# Point mutations in a nanobody designed against toxin ParE3

The starting design is a 119-residue nanobody (VHH) modelled against a mostly helical surface of the bacterial toxin ParE3.

Starting nanobody: EVQLVESGGGVVQPGGSLRLSCAASGFTFSDYYMSWVRQAPGKGPEWVSRINWNGNNKYYADSVKGRFTISRDNSKNTLYLQMNSLRPEDTALYYCARWFFSTGGADSSSQGTLVTVSS

Target: MNKYSVLWTKTAEQDLGNIIDYIAQDSLERSLEILHTIRTSASALTSMPERGRIVPELKVHGISTYRELVISPWRMIYRTEGKYVMILTVIDGRRNLEDILLDRLLYSDK

Computed backbone of the complex, before any changes:
């Protein structure tokens, strides 16, 4: 049985907090339902980290090390390092993501 | 190492007030959401309140809404809980914790501070 440990970066934790707080301003109950959905999707990577597609915006630049799960409208970007799945960021998929991804994943210390 | 030290608990009559404090060290306090959790005798832990990193967003369990106020002072690395209009069912061990949305849990080993509300 292959088991991976799912770890969240500080950036991903902050992204998650911002998303949930935004929704909670209108509905605490809905924010908790969405949080549960995001957590459940991330935990599924413990057994099958390759289930997410390679991030298309990075793939066109020859970068295949980052994958994503879509929890509409958000995209959860991750990669596998050894026995760890690192959740790197959670971003709004309706935005122009190429610049954001380059800034957060390739040019950031994180 | 992460340390969280609670204070301000005690015995108070119904309708009374207490202010709890939580002194933090060993981590960058202003980077984290903070929470209060309480555990009544013979019961499991119950989330009480949550506050974001700069204090602009505060959230409360329905059971304490309107009576309790969470706050933080990042210059003093301190979290607070102002508890007003206390009721016997508020009797519990209160402890603070860092809040992580990714796990929904606290990662600290703190002693907590006991609040007893009785006539």
């Amino acid at each position: 049985m292959n088991k991976y440990s799912v770890l969240w970066t500080k950036t991903a934790e902050q992204d998650l907090g911002n998303i949930i707080d935004y929704i909670a301003q209108d509905s605490l109950e809905r924010s908790l339902e969405i949080l549960h959905t995001i957590r459940t999707s991330a935990s599924a990577l413990t057994s099958m980290p390759e289930r997410g597609r390679i991030v298309p915006e990075l793939k066109v630049h020859g970068i295949s090390t980052y994958r994503e799960l879509v929890i509409s409208p958000w995209r959860m970007i991750y990669r596998t390092e050894g026995k760890y799945v690192m959740i790197l960021t959670v971003i709004d998929g309706r935005r122009n993501l190429e610049d954001i991804l380059l800034d957060r994943l390739l040019y950031s210390d994180k | 190492e992460v340390q969280l030290v609670e204070s301000g608990g005690g015995v108070v009559q119904p309708g009374g007030s207490l202010r709890l404090s939580c002194a933090a060290s060993g981590f960058t306090f202003s980077d984290y959401y903070m929470s209060w959790v309480r555990q009544a005798p013979g019961k499991g832990p119950e989330w009480v309140s949550r506050i974001n990193w700069n204090g602009n967003n505060k959230y409360y369990a329905d059971s304490v809404k309107g009576r309790f106020t969470i706050s933080r002072d990042n210059s003093k690395n301190t979290l607070y809980l102002q508890m007003n209009s206390l009721r016997p069912e508020d009797t519990a061990l209160y402890y603070c914790a860092r809040w992580f949305f990714s796990t929904g849990g606290a990662d600290s080993s703190s002693q907590g501070t006991l609040v007893t509300v009785s006539s």

Numbering is sequential along each chain and follows no antibody scheme. In the binder's CDR3 loop, Phe101 lies on a hydrophobic patch, while Phe100 and Ser102 contact target Glu13. Binder Tyr33 and Tyr59 meet target Asp21, binder Trp53 rests against target Asn18, and binder Asp31 forms a salt bridge with target Lys10.

All structures and binding effects here are computed and would need testing in the laboratory. Each trial makes a mutation in the best design so far, called the incumbent, and is compared with it.

## Trial 1: F101D

F101D puts aspartate in place of binder Phe101, which packs against target Leu16, Gly17, Ile20 and Leu35 and hydrogen-bonds through its backbone to Glu13. Predicted binding is far weaker, and the starting design remains the incumbent. The variant has no reliable bound position, probably because a short, charged side chain cannot cover the nonpolar patch and is costly to remove from water.

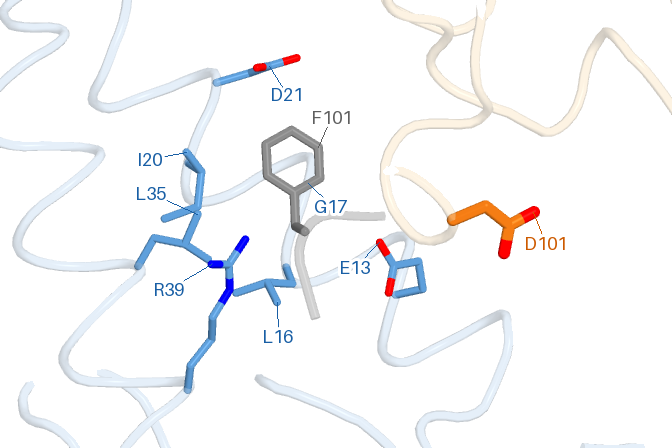
F101D overlaid on the incumbent's pose near target Leu16, Ile20 and Leu35, with the old side chain gray, the new one orange and target residues blue. Here and below, any dashes link polar atoms that lie close in one sampled model; the description keeps to bonds found in a majority of the models.

## Trial 2: W53Q

Binder Trp53 rests against target Asn18, and W53Q exchanges its indole for a smaller amide. The variant ranks higher and becomes the incumbent. Gln53 only grazes target Gln14, so added contact does not explain the gain. A flexible polar group may simply suit this amide-rich surface better than a large ring does.

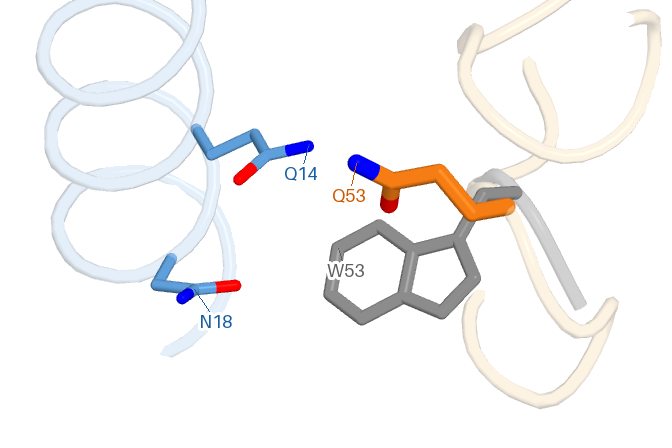
W53Q beside target Gln14 and Asn18.

## Trial 3: S102K

S102K introduces lysine at binder Ser102, which lies against target Trp8 and hydrogen-bonds to Glu13 through both backbone and hydroxyl. The mutation is predicted to destabilize the complex severely and is discarded. No dependable pose emerges. Although lysine could in principle pair with Glu13, it is probably too long for the space serine occupies.

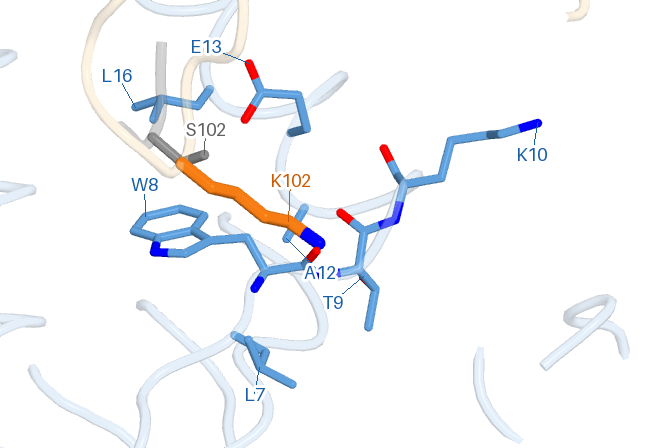
S102K superimposed on the incumbent's pose, with target residues including Trp8, Lys10 and Glu13.

## Trial 4: T103W

Binder Thr103 makes only marginal contact with target Arg39, and T103W gives it a large aromatic side chain. This design ranks far lower, so threonine stays. The binder can no longer be placed with confidence. So slight an original contact does not explain the loss, though a rigid, bulky ring might distort CDR3.

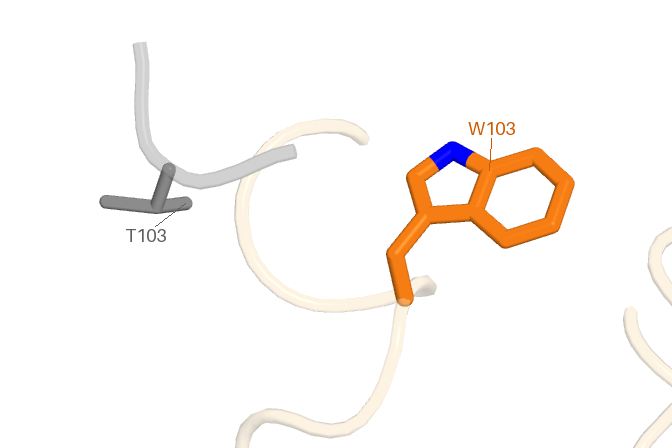
T103W on the incumbent's pose, with no target residue near enough to draw.

## Trial 5: T103E

T103E places a negative charge where binder Thr103 brushes target Arg39. Predicted affinity is much lower, and the incumbent stands. There is no trustworthy pose to support a salt bridge with the arginine. One possibility is that an acidic group is unfavorable in a loop that must also approach target Glu13.

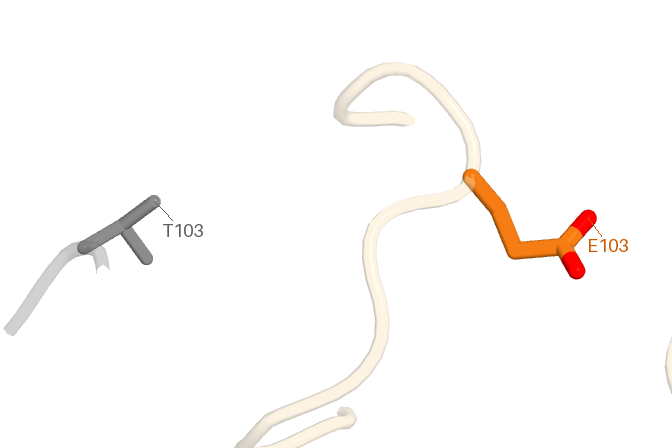
T103E overlaid on the incumbent's pose, with no target residue in drawing range.

## Trial 6: S102M

With S102M, methionine replaces the binder serine that touches target Trp8 and hydrogen-bonds to Glu13. Predicted binding is much weaker, and serine is retained. The variant's placement is uncertain. Since neutral methionine fares as poorly as charged lysine, the likely cause is what they share: greater length and no hydroxyl.

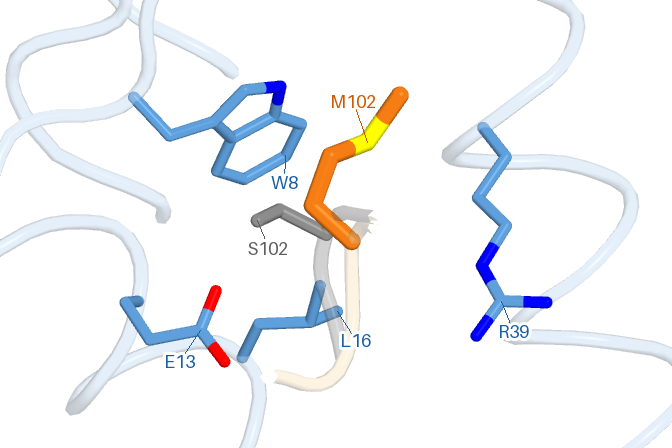
S102M among target Trp8, Glu13, Leu16 and Arg39.

## Trial 7: T103I

T103I keeps the branched shape of binder Thr103, which lightly touches target Arg39, but makes the side chain wholly nonpolar. The variant ranks far below the incumbent and is dropped. It yields no convincing bound arrangement. The position may prefer a polar group, perhaps because it faces water or helps shape the loop.

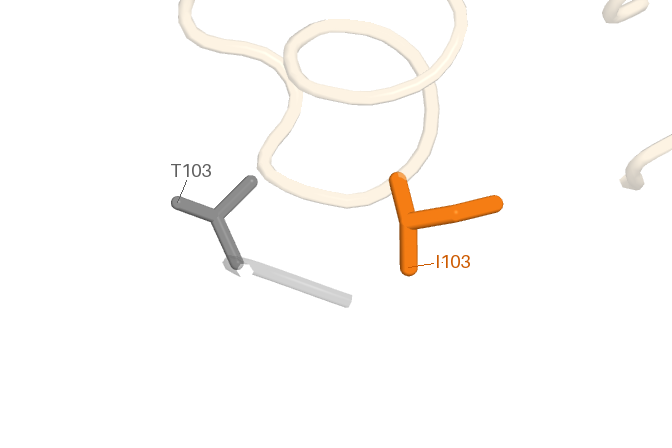
T103I placed on the incumbent's pose, with no target residue close enough to show.

## Trial 8: F100R

Binder Phe100 leans on target Glu13, and F100R substitutes a positively charged arginine. Predicted affinity is essentially unchanged, so the incumbent keeps phenylalanine. Arg100 only skims target Trp8 and Glu13, without a salt bridge, while the backbone of binder Thr103 gains a hydrogen bond to target Arg39. That bond may offset the reduced packing.

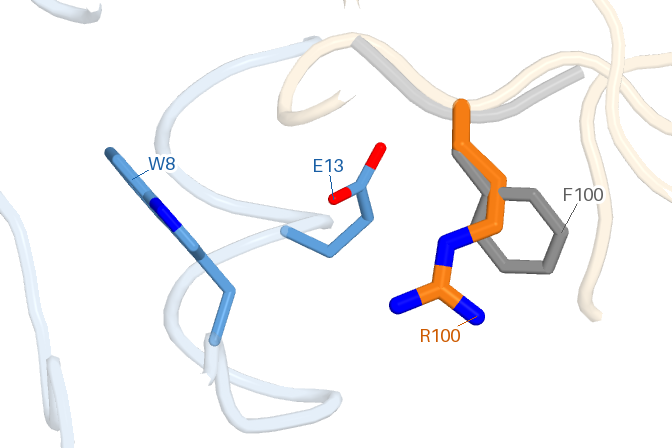
F100R with target Trp8 and Glu13.

## Trial 9: G104P

G104P installs proline at binder Gly104, which is just within reach of target Arg39. A large destabilization of the complex is predicted, and glycine stays. No reliable interface is found. Proline restricts backbone angles and lacks an amide hydrogen, so it may prevent a CDR3 conformation that glycine allows.

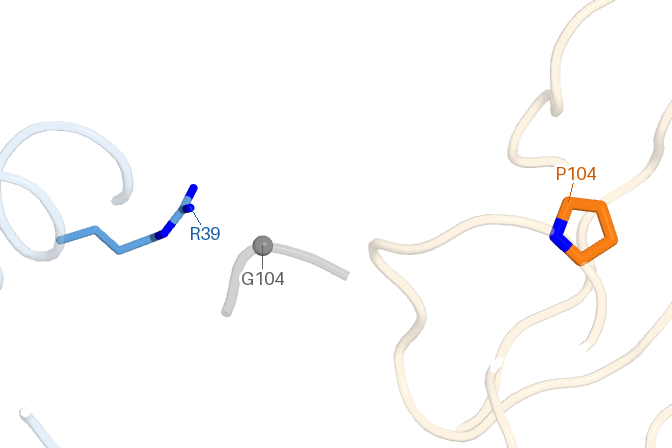
G104P superimposed on the incumbent's pose near target Arg39.

## Trial 10: Y33F

Binder Tyr33 packs against target Gly17 and Asp21, hydrogen-bonding to Asp21 and to the Gly17 backbone. Y33F removes its hydroxyl. Predicted binding is stronger, and the incumbent now carries W53Q+Y33F.

Phe33 preserves the packing while the polar contacts around it rearrange. Binder Asn52 and Asn57 gain hydrogen bonds to target Asp21, and binder Gln53 gains one to target Asn18, whereas binder Arg50 loses a salt bridge with Asp21. The new network appears to outweigh the bonds given up, which suggests that a mutation can act largely through its neighbors.

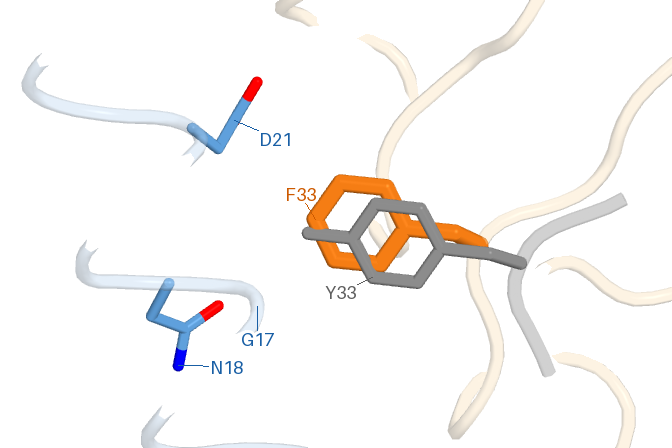
Y33F against target Gly17, Asn18 and Asp21.

## Trial 11: Y59K

Y59K puts lysine at binder Tyr59, which lies against target Asp21 and Ala24 and hydrogen-bonds to the side chain and backbone of Asp21. The design ranks much lower and is not kept. Its binding mode is unresolved. Any attraction between lysine and Asp21 seems a poor substitute for a flat ring with a well-positioned hydroxyl.

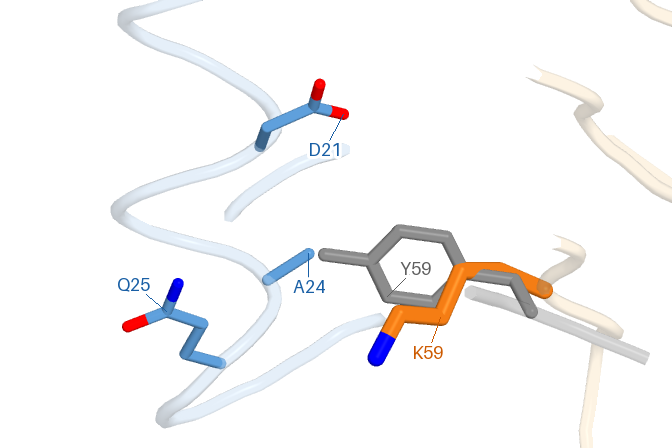
Y59K near target Asp21, Ala24 and Gln25.

## Trial 12: T103I

T103I is now made in the incumbent containing Phe33, where the backbone of binder Thr103 hydrogen-bonds to target Arg39. Predicted affinity is again far lower, leaving the incumbent unchanged. No credible pose results. Isoleucine could make the same backbone bond, so the repeated loss points to an indirect effect of its nonpolar side chain.

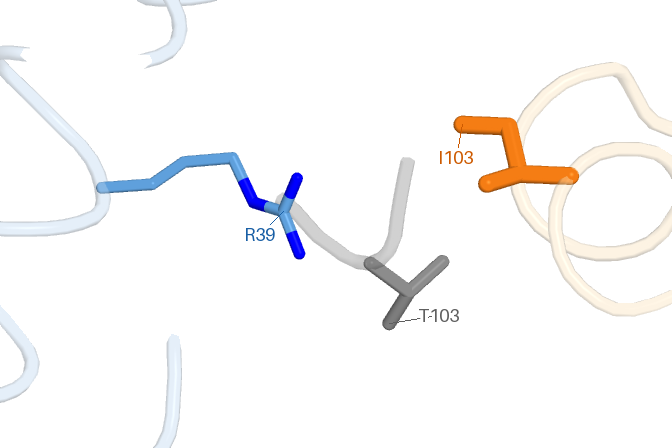
T103I overlaid on the incumbent's pose beside target Arg39.

## Trial 13: T103Q

T103Q brings a longer, neutral amide to binder Thr103, whose backbone bonds to target Arg39. The mutation is predicted to stabilize the complex and joins W53Q+Y33F in the incumbent. Gln103 makes only glancing contact with target Trp8 and Arg39 and lacks the backbone bond, so its own contacts do not account for the gain. Set against tryptophan, glutamate and isoleucine, the result suggests a preference for an uncharged polar side chain.

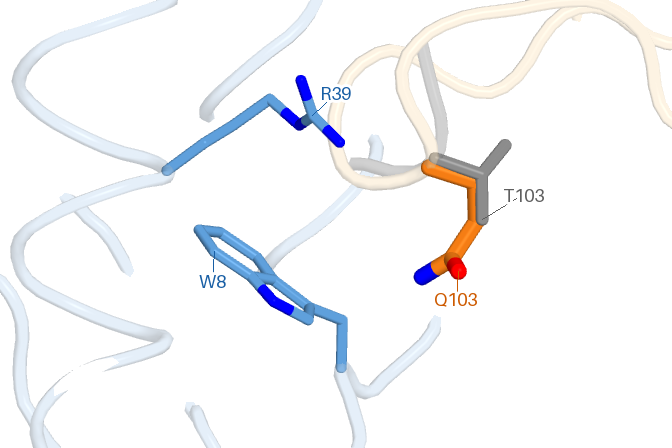
T103Q with target Trp8 and Arg39.

## Trial 14: Q53L

Binder Gln53 hydrogen-bonds to target Asn18, and Q53L replaces it with a hydrocarbon side chain of similar size. Predicted binding becomes far weaker, so glutamine is kept. The variant cannot be positioned reliably. Leucine's side chain cannot make that bond, and the result agrees with W53Q in suggesting that this surface favors a polar partner.

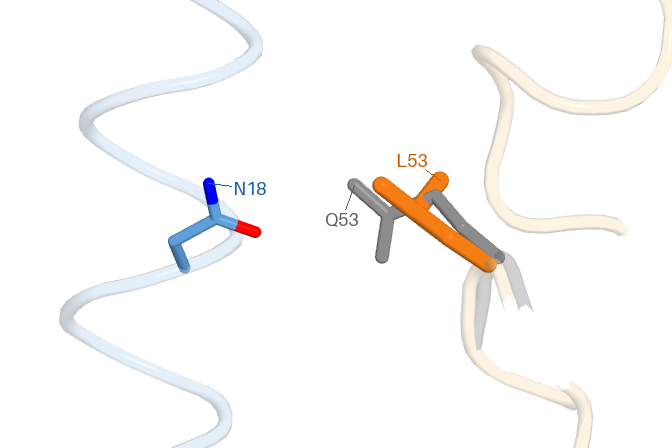
Q53L set on the incumbent's pose next to target Asn18.

## Trial 15: Q103G

Q103G removes the side chain of binder Gln103, which sits at the fringe of target Trp8 and Arg39. The variant ranks far lower and is set aside. It has no well-defined pose. The lost contacts seem too slight to explain this, but a new glycine beside binder Gly104 and Gly105 may leave the loop too flexible.

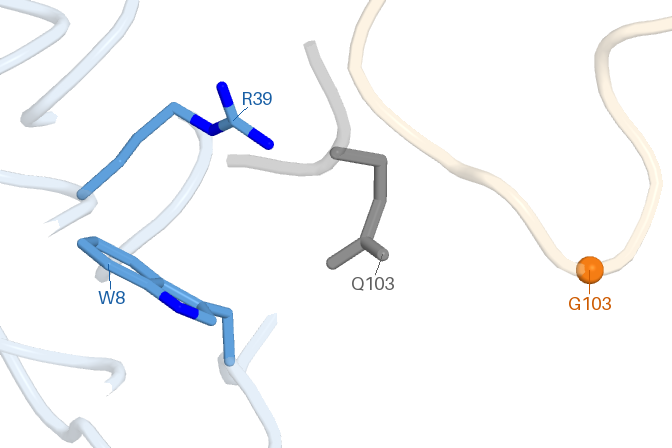
Q103G overlaid on the incumbent's pose near target Trp8 and Arg39.

## Trial 16: F100W

F100W enlarges the aromatic side chain of binder Phe100, which rests on target Glu13. Predicted affinity is much lower, and the incumbent holds. No dependable complex is obtained. Because flexible arginine is tolerated here, the difficulty is probably the width and rigidity of the indole.

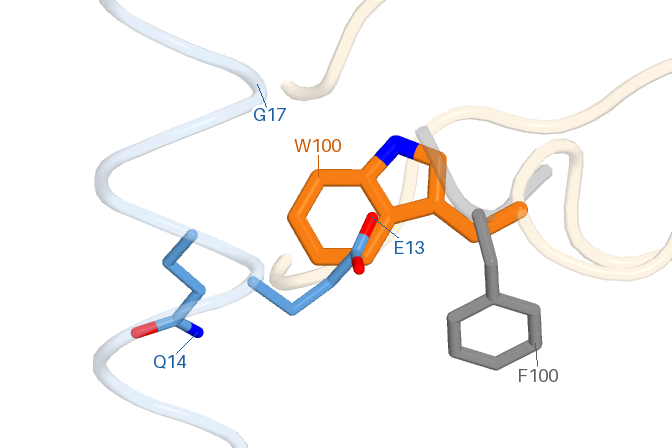
F100W superimposed on the incumbent's pose with target Glu13, Gln14 and Gly17.

## Trial 17: Y59N

Binder Tyr59 now hydrogen-bonds to target Asp21 and packs against Ala24, and Y59N shortens it to a small amide. The change is predicted to destabilize the complex greatly and is rejected. The bound position is uncertain. Asparagine can form hydrogen bonds, but it probably lacks tyrosine's reach and, like lysine, offers no ring to cover Ala24.

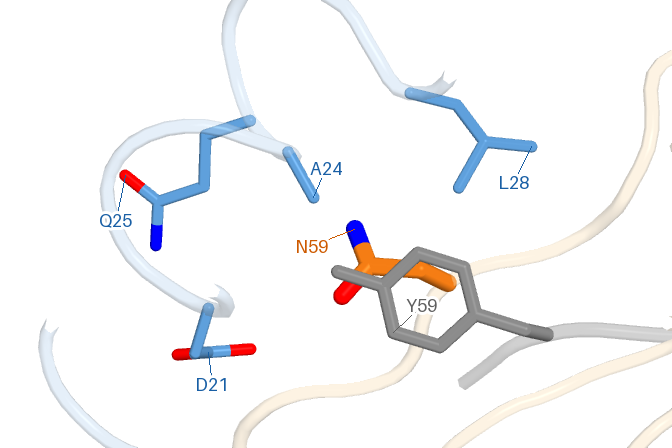
Y59N with target Asp21, Ala24, Gln25 and Leu28.

## Trial 18: F33K

F33K substitutes lysine for binder Phe33, which covers target Gly17 and Asp21. The variant ranks far lower, and phenylalanine remains. No convincing pose is found. Gly17 has no side chain and so presumably leaves a flat area on the helix, which a ring covers better than a flexible, charged chain can.

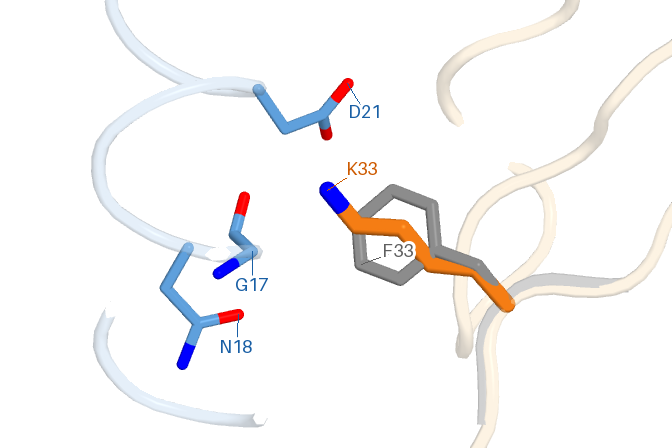
F33K placed on the incumbent's pose beside target Gly17, Asn18 and Asp21.

## The final design

The best design overall carries Y33F+W53Q+T103Q. It ranks far higher than the starting nanobody, and its interface is predicted with confidence.

Final nanobody: EVQLVESGGGVVQPGGSLRLSCAASGFTFSDYFMSWVRQAPGKGPEWVSRINQNGNNKYYADSVKGRFTISRDNSKNTLYLQMNSLRPEDTALYYCARWFFSQGGADSSSQGTLVTVSS

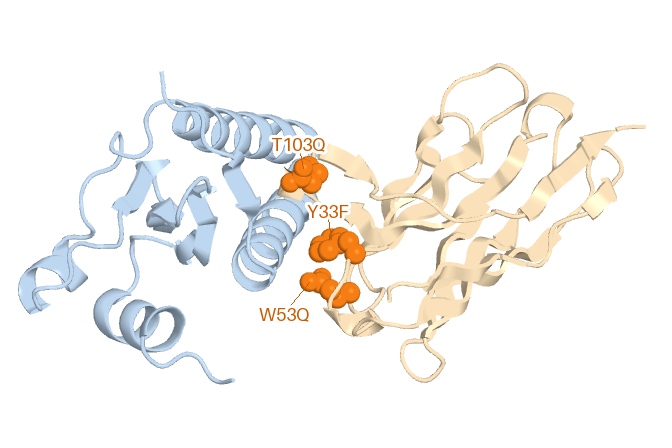
The whole final complex, with the target pale blue, the binder pale orange and the side chains from Y33F+W53Q+T103Q as orange spheres.

## What ParE3 wants from a binder

The predictions favor a hydrophobic anchor next to a small polar residue. Binder Phe101 covers target Leu16, Gly17, Ile20 and Leu35, and its backbone hydrogen-bonds to Glu13. Binder Ser102 fits against target Trp8, bonding to Glu13 through its hydroxyl and to Glu13 and Arg39 through its backbone. Aspartate at position 101 and long side chains at 102 are strongly disfavored.

Around target Asp21, the predictions favor rings supported by neutral hydrogen-bonding groups. Binder Phe33 packs over target Gly17, binder Tyr59 covers target Ala24, and binder Asn52, Asn57 and Tyr59 all bond to Asp21. Binder position 53 does best with glutamine, facing target Asn18. The salt bridge from binder Asp31 to target Lys10 persists, although no trial tests its contribution.

CDR3 residues with little target contact also matter in the models. Position 103 favors a neutral polar side chain, with glutamine the best tried, over a hydrophobic residue, glutamate or glycine. Proline at 104 is disfavored, as is tryptophan at the more closely packed position 100. Finally, the predictions give no support to choosing a residue for opposite charge alone: lysine at binder positions 33, 59 and 102 and glutamate at 103 all rank far lower, and arginine at 100 brings no gain.